The target is a bacterial Uma2 family endonuclease.

Target sequence: MTAERKIYLTPQEYLELERTAEYKSEYYAGEVFAMAGESPRHVLIATNTSYLLVGTLKKRPYMVYSADLRVKVSTSGLYTYPDIIVACKKPQFDDPREDTLLNPSVIIEVLSPSTEAYDRGAKFRQYRTIESLTDYLLISQDRALVEHYVRQADKGESAEQSVARWLLTAYQGLDNVAVISSLGIELPLSEIYDKVEWPEDEGGSRTLRVVREQGSDYETEPR

Starting minibinder: MLSEEEIRELLEEAKRALEEARDEESRKRAMVDAKVLYVRLLAEGSPEAEELKPAMEAFRRRR

Co-folded model of the target and the binder:
Amino acid sequence: MTAERKIYLTPQEYLELERTAEYKSEYYAGEVFAMAGESPRHVLIATNTSYLLVGTLKKRPYMVYSADLRVKVSTSGLYTYPDIIVACKKPQFDDPREDTLLNPSVIIEVLSPSTEAYDRGAKFRQYRTIESLTDYLLISQDRALVEHYVRQADKGESAEQSVARWLLTAYQGLDNVAVISSLGIELPLSEIYDKVEWPEDEGGSRTLRVVREQGSDYETEPR
Amino acid sequence: MLSEEEIRELLEEAKRALEEARDEESRKRAMVDAKVLYVRLLAEGSPEAEELKPAMEAFRRRR
Repeated sequence: MTAERKIYLTPQEYLELERTAEYKSEYYAGEVFAMAGESPRHVLIATNTSYLLVGTLKKRPYMVYSADLRVKVSTSGLYTYPDIIVACKKPQFDDPREDTLLNPSVIIEVLSPSTEAYDRGAKFRQYRTIESLTDYLLISQDRALVEHYVRQADKGESAEQSVARWLLTAYQGLDNVAVISSLGIELPLSEIYDKVEWPEDEGGSRTLRVVREQGSDYETEPR
Repeated sequence: MLSEEEIRELLEEAKRALEEARDEESRKRAMVDAKVLYVRLLAEGSPEAEELKPAMEAFRRRR
């Protein structure tokens, strides 16, 4: 008998609720969404990756933020918490509270089963409207795979007047290195996945044979 | 505008979720949904919003 009923809030109502919340939530188009919890593997990958970024960016004018910094996509009104954010030394915030970033340069998401389709599809469509964003990385947690979207230069001075082009590079296998050229950053997959273990029956190790299709010098086989 | 029947149904659902949630995911969802309902009922001037406070407080005490 019960039909699903949607309760709508304004962005202001969401922010007031969110700033005192015990649990993080995302917001889009009037709706508030509870965030799924993170597995130990997810947290380990995010930690390894953040360590690499902080180390490489030390003494350079970039900030590395964790999943506790909210991002607003100004064009759509999406409020979300990316796993890892890199911002330039002139971060722009939505208001004087400085808890909602507008201009990330790099966003990195560690994929989970519940969010994978969203992160690849609808969320990326939102993120690519952020003019400052040059790199979007998706880090698989069930195999050694990093998918890297890089914004391509266009002829126009405004994103509104140009065709948006993004180059996808898939780095598969622990011997590969993901390269964020815009920032001169190298992210070896062996470091991203340091101490990460996969259950033998997931098939993720077996599907790593796809790695050889990216020009690996070694015969591909699951670890 | 939520009808009186819809408000009652949503309140009972939210209270039940708060009382019954045990794992981390269900607890997060229950509290988020309850707070969203609370804010909406306040915005509509519905006095039933006050019924959620005791349930949310009891939920917070059950760490």

All structures and outcomes here come from computation, and no affinity has been measured.

Trial 1 makes E6A/E25P. The binder's E6, in helix 1, rests against target R5, while E25, in helix 2, touches target A36 and hydrogen bonds to the backbone of G37. Computed binding is about unchanged, so the starting design remains the running best. Neither new residue keeps a steady contact, which suggests that these glutamates contribute little overall.

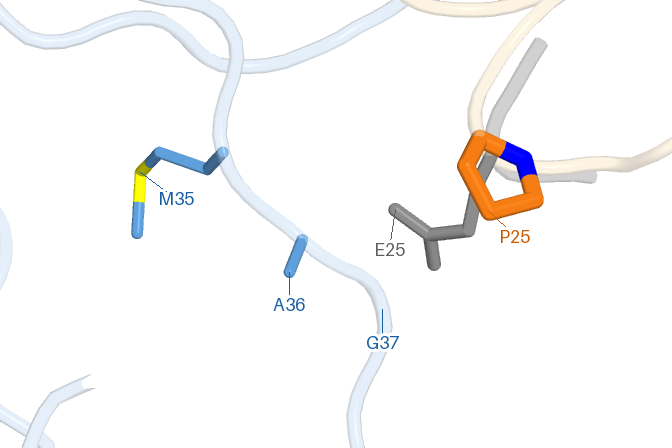
E25P near target M35, A36 and G37, with the old side chain in gray, the new one in orange and target residues in blue. In every panel, a dashed line is a polar contact in that particular model; a bond that most other predictions lack is treated as absent in the text.

Trial 2 makes K28R/K35E in helix 2. K28 lies against target Y23, and K35 touches target L17, hydrogen bonds to the T20 backbone and forms a salt bridge with E22. The variant comes out ahead in the prediction and becomes the running best. R28 reaches both Y23 and G37, E35 keeps only L17, and the binder's R63 now pairs with E22. Arginine's broader reach and the new salt bridge may outweigh what the lysine provided, but neither mutation is tested alone.

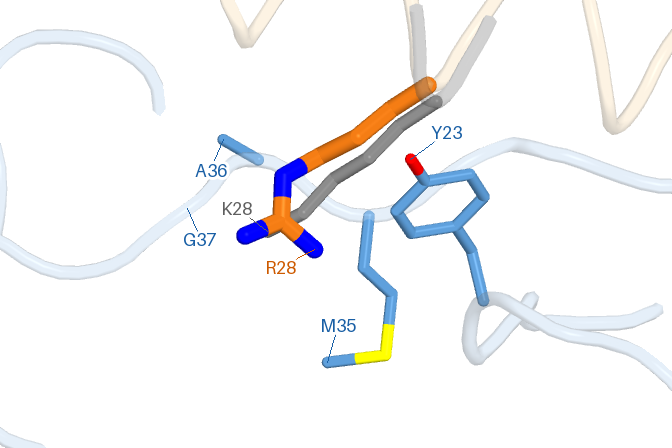
K28R beside target Y23, M35, A36 and G37.

Trial 3 returns to the glutamate that meets target A36 and the G37 backbone, with E25N. Computed binding goes up, and the mutation is carried forward. N25 keeps both interactions, and the binder's R28 gains contact with A36. A shorter, neutral side chain may let that arginine settle against the target loop while preserving the hydrogen bond that proline gave up.

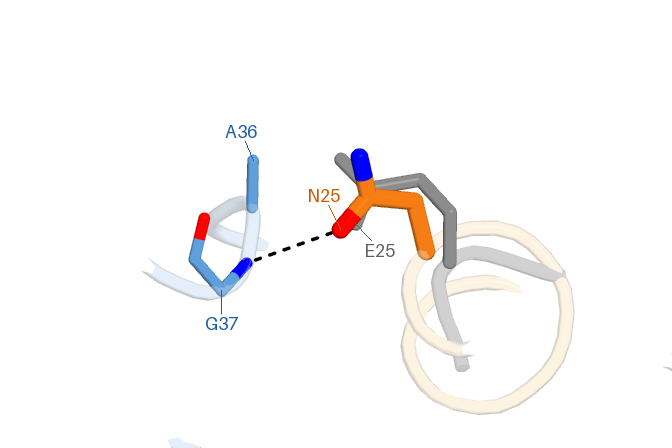
E25N next to target A36 and G37.

Trial 4 combines R27Q/R29M/L37I/R63H. In helix 2, R27 grazes target Y23, R29 grazes A34 and L37 sits against I7, while the terminal R63 pairs with target E22. This set comes out behind in the prediction and is dropped. Q27 and H63 have no steady contacts, M29 remains marginal, and I37 only brushes I7. The lost salt bridge and looser hydrophobic packing are both plausible causes.

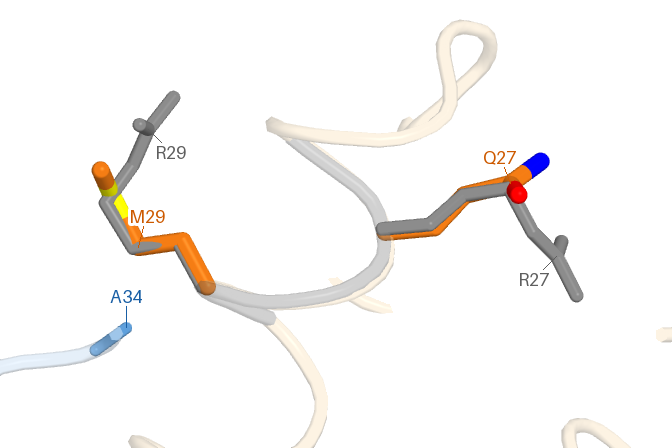
R29M and R27Q, shown with target A34.

Trial 5 tries E9R, reversing the charge of a helix 1 residue that forms a salt bridge with target R5. The prediction stays about level, and the running best is unchanged. R9 makes only glancing contact with R5. The bridge seems to be worth little, perhaps because it is exposed to water.

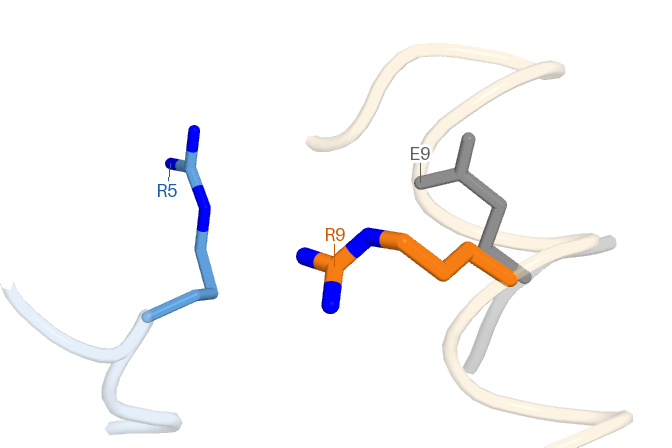
E9R beside target R5.

Trial 6 makes V32I/L37F/R60K/R63E. The binder's V32 touches target A34, L37 touches I7, and both R60, in helix 3, and R63 pair with target E22. Computed binding goes down, and the variant is set aside. I32 adds contacts with Y23 and S25, and F37 still meets I7, but K60 hardly reaches E22 and E63 has no steady partner. The binder's R28 also loses A36 and G37. Giving up both salt bridges, along with those loop contacts, probably outweighs any added packing.

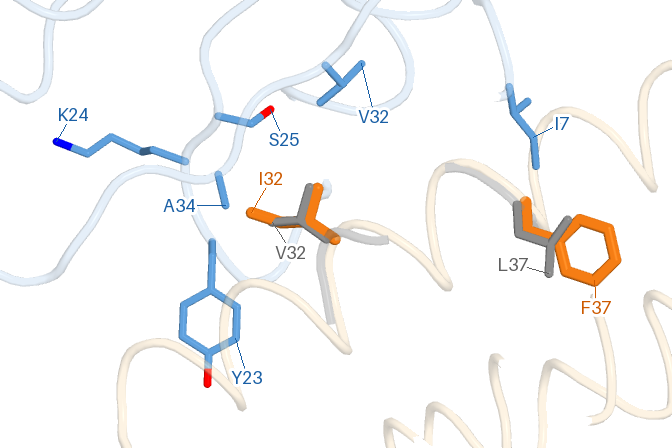
V32I and L37F among target I7, Y23, K24, S25, V32 and A34.

Trial 7 makes E35D/R40Y in helix 2. In the running best, E35 touches target L17 and A21 and hydrogen bonds to the E22 backbone, while R40 lies along I7 and bonds to the Y8 backbone. The pair falls behind in the prediction and is not kept. D35 retains only L17, Y40 retains only I7, and the binder's V39 loses target L9. Aspartate may be too short, and tyrosine too rigid, to make those backbone hydrogen bonds.

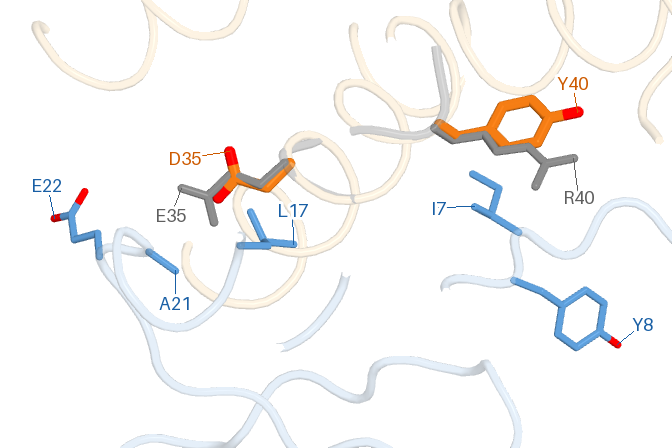
E35D and R40Y with target I7, Y8, L17, A21 and E22.

Trial 8 uses E9D to shorten the acid that pairs with target R5. Computed binding holds roughly steady, so the running best stands. D9 has no lasting contact with the target. Together with E9R, this suggests that the salt bridge from position 9 is dispensable.

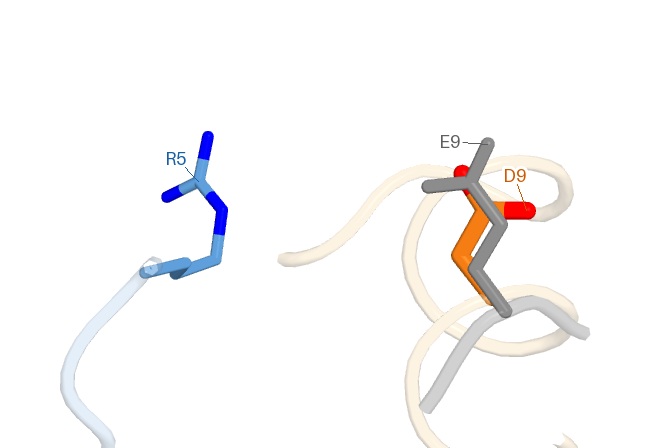
E9D near target R5.

Trial 9 makes R27I/R28V/V32W/V36Y, all in helix 2. R27 skims target Y23, and R28 covers Y23, A36 and G37. The binder's V32 meets A34, and V36 nestles among target I7, L9 and V32. Computed binding goes down sharply, and the variant is discarded. The complex cannot be placed reliably, so its new contacts are unknown. Two large aromatics probably do not fit where valines sat, and shortening R28 may add to the damage.

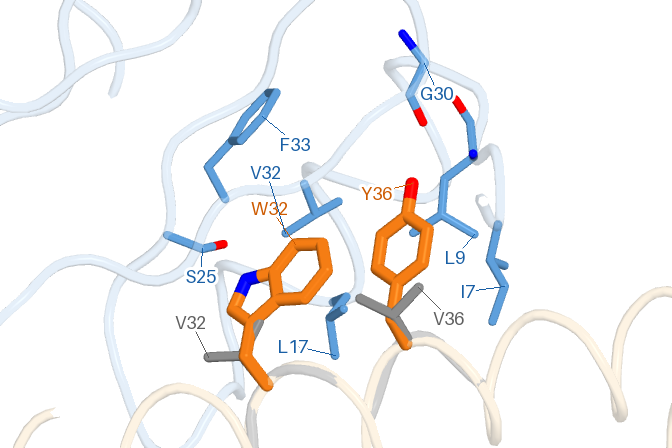
V32W and V36Y laid onto the earlier design's pose, with target I7, L9, L17, S25, G30, V32 and F33.

Trial 10 makes M31H/V32Y, changing the binder's neighbors that touch target Y23 and A34, respectively. The variant comes out far behind in the prediction and is dropped. Here too, no dependable binding arrangement emerges. An aromatic at position 32 is common to this trial and the previous one, which points to crowding against the target strand, although histidine's share is unknown.

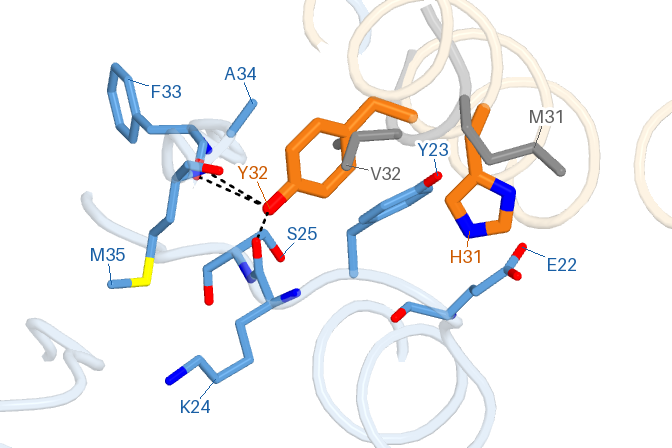
V32Y and M31H with target E22, Y23, K24, S25, F33, A34 and M35.

Trial 11 makes L37I/R40N. Both binder residues lean on target I7, and R40 also hydrogen bonds to the Y8 backbone. Computed binding drops steeply, leaving the running best in place. I37 again only brushes I7, while N40 keeps both of arginine's interactions. Thinner coverage of I7 or the missing positive charge may matter, but the contacts do not explain so large a fall.

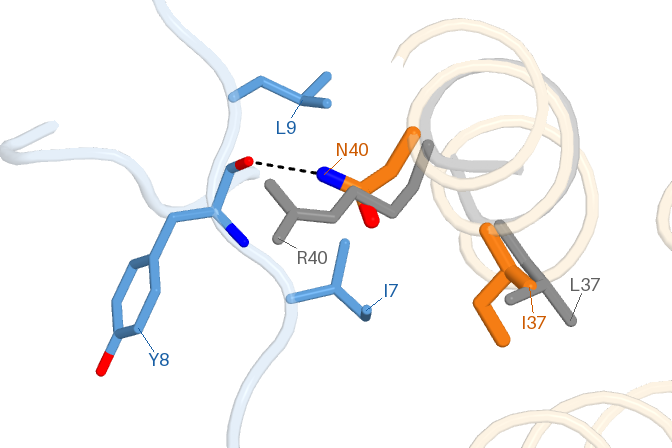
R40N and L37I beside target I7, Y8 and L9.

Trial 12 tests V32N alone, at the binder valine that touches target A34. It comes out behind in the prediction and is not carried forward. N32 still meets A34, so the likely difference is chemical. An amide pressed against a nonpolar surface sheds water without gaining a hydrogen-bond partner, a cost that valine avoids.

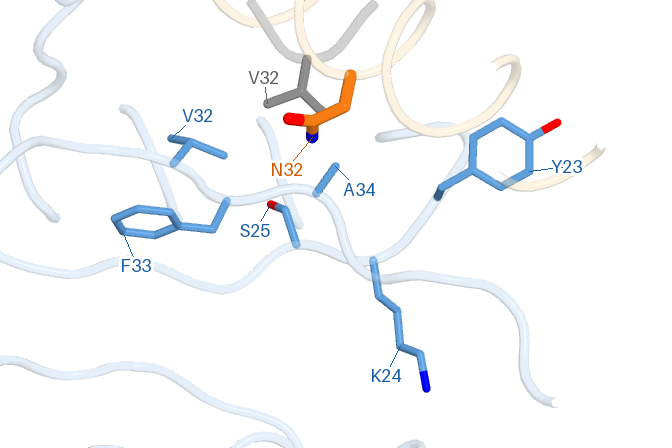
V32N among target Y23, K24, S25, V32, F33 and A34.

Trial 13 combines L10D/R29V/M31N/A43N. L10, in helix 1, lies against target R5. In helix 2, M31 contacts target Y23, while R29 and A43 lightly touch A34 and E13, respectively. Computed binding goes down, and the set is dropped. D10 adds a salt bridge with R5, N43 hydrogen bonds to E13, and the binder's E6 gains contact with R5. N31 still meets Y23, and V29 stays marginal. The new polar interactions may not repay the loss of nonpolar surface from leucine and methionine.

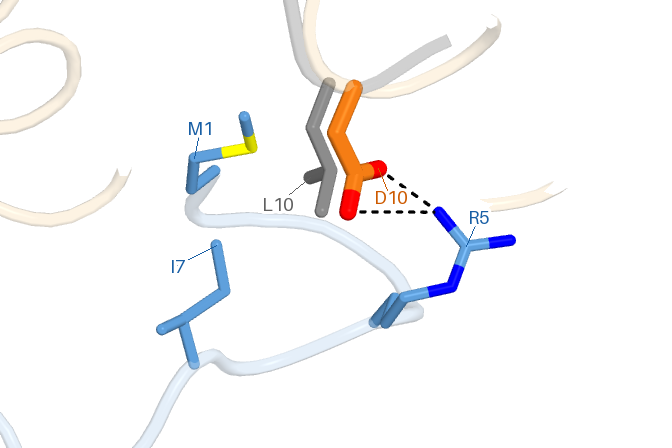
L10D with target M1, R5 and I7.

Trial 14 tries V39F, enlarging a helix 2 residue that sits against target L9, E13 and L17. The prediction shows no clear change, so valine stays. F39 keeps those neighbors and adds E16. The binder's V36 gains L17, but E35 loses it and lies close to the like-charged target E22. The site appears to have room for a ring, with gains and losses roughly canceling.

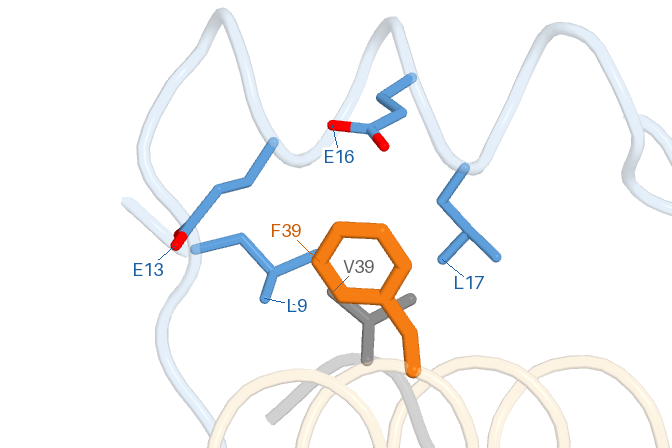
V39F against target L9, E13, E16 and L17.

Trial 15 makes L10M/R60F. The binder's L10 touches target R5, and R60 both rests against target E22 and pairs with its charge. This variant lands behind in the prediction and is set aside. M10 extends to I7 as well as R5, while F60 touches E22 without a salt bridge. A bulky ring may suit that acidic neighbor poorly, though the two mutations cannot be separated here.

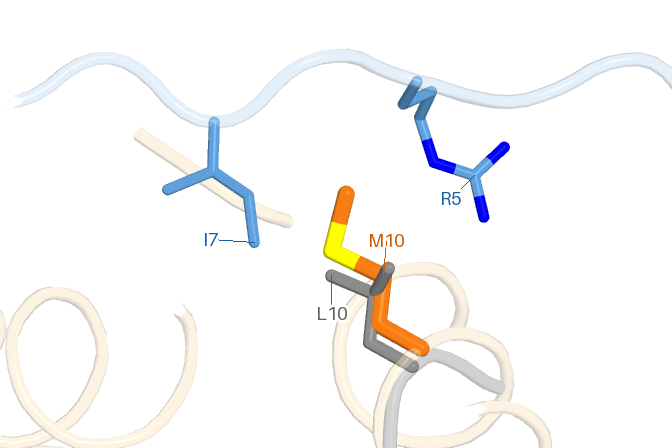
L10M beside target R5 and I7.

Trial 16 makes R60M alone, at the same helix 3 arginine that pairs with target E22. Computed binding is essentially the same, and R60 is retained. M60 stays against E22 with no salt bridge. That bridge therefore seems expendable, perhaps because the binder's R63 is still available, and its loss alone is unlikely to explain trial 15.

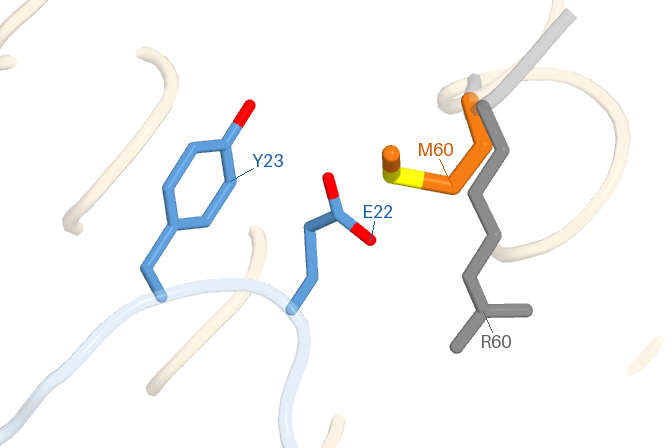
R60M near target E22 and Y23.

Trial 17 makes R28F/R63D, replacing the binder arginine that spans target Y23, A36 and G37 and the one that pairs with E22. The variant ends up far behind in the prediction and is discarded. No trustworthy model of the complex is obtained. Phenylalanine may be unable to follow the target loop as arginine does, and aspartate could repel E22.

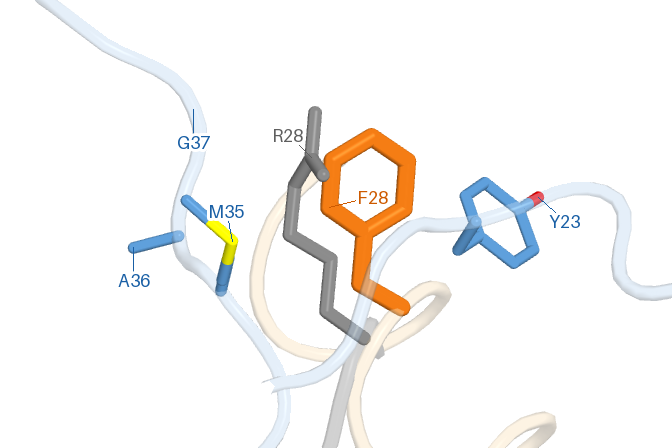
R28F with target Y23, M35, A36 and G37.

Trial 18 combines E9D/L10F/R27M/P54R. The binder's E9 pairs with target R5, L10 rests against R5, R27 grazes Y23, and P54, in helix 3, has no steady target contact. Computed binding goes up, and all four mutations are kept. F10 contacts both R5 and I7, and the binder's R63 gains a hydrogen bond to Y23. D9 only brushes T2, M27 still grazes Y23, and R54 has no steady partner. The ring at position 10 is a plausible contributor, as E9D alone was neutral. However, methionine also reached I7 in a variant that fell behind, and nothing isolates L10F.

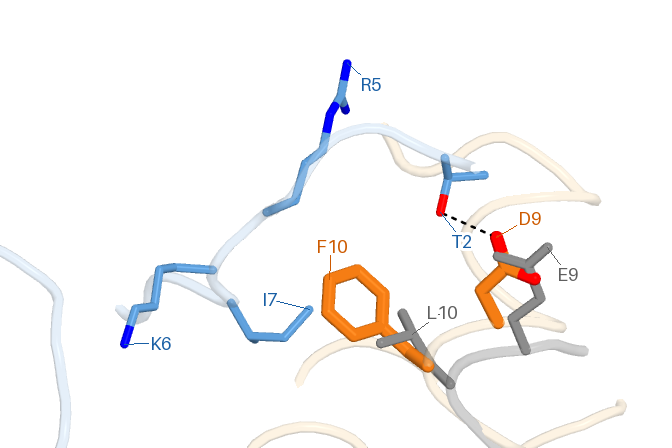
L10F and E9D with target T2, R5, K6 and I7.

The overall best is the trial 18 design, which carries E9D/L10F/E25N/R27M/K28R/K35E/P54R. It comes out far ahead of the start in the prediction, and its interface is modeled with confidence.

Final minibinder: MLSEEEIRDFLEEAKRALEEARDENSMRRAMVDAEVLYVRLLAEGSPEAEELKRAMEAFRRRR

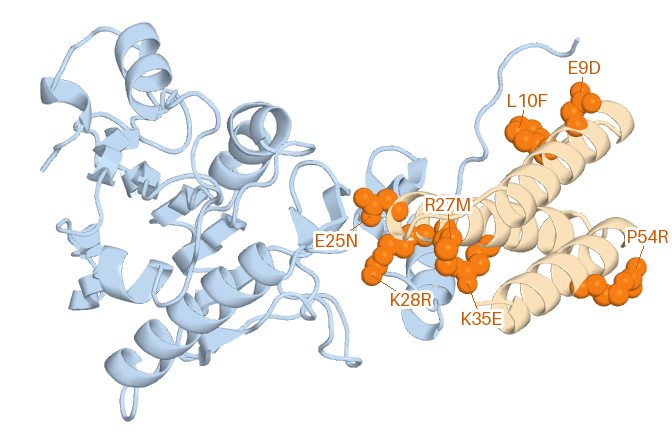
The whole final complex, with the target in pale blue, the binder in pale orange and side chains that differ from the start as orange spheres.

The predictions favor a binder whose helix 2 lays nonpolar side chains across target I7, L9, L17, Y23, V32 and A34. The best design does this with M31, V32, V36, L37 and V39. Position 32 appears to need a small hydrophobic residue, since asparagine falls behind and both variants with an aromatic there fall far behind. Position 39 tolerates phenylalanine without benefit. In helix 1, F10 extends the coverage over target R5 and I7.

Around this patch, the predictions favor asparagine at binder position 25 for the target's G37 backbone, arginine at 28 for Y23 and G37, and arginine at 40 for I7, the Y8 backbone and, in the final model, a salt bridge with E13. E35 keeps contact with target L17, and R63 engages E22 and Y23. Of these, only N25 is supported by a single mutation. The salt bridges from positions 9 and 60 can each be lost with little predicted cost.

The changes to avoid, mostly judged from combined mutations, are bulky rings at 28, 32 or 36, polar replacements at 31 or 32, isoleucine at 37, loss of the arginine at 40 and an acid at 63. Trading nonpolar packing for extra polar contacts does not improve computed binding in these trials.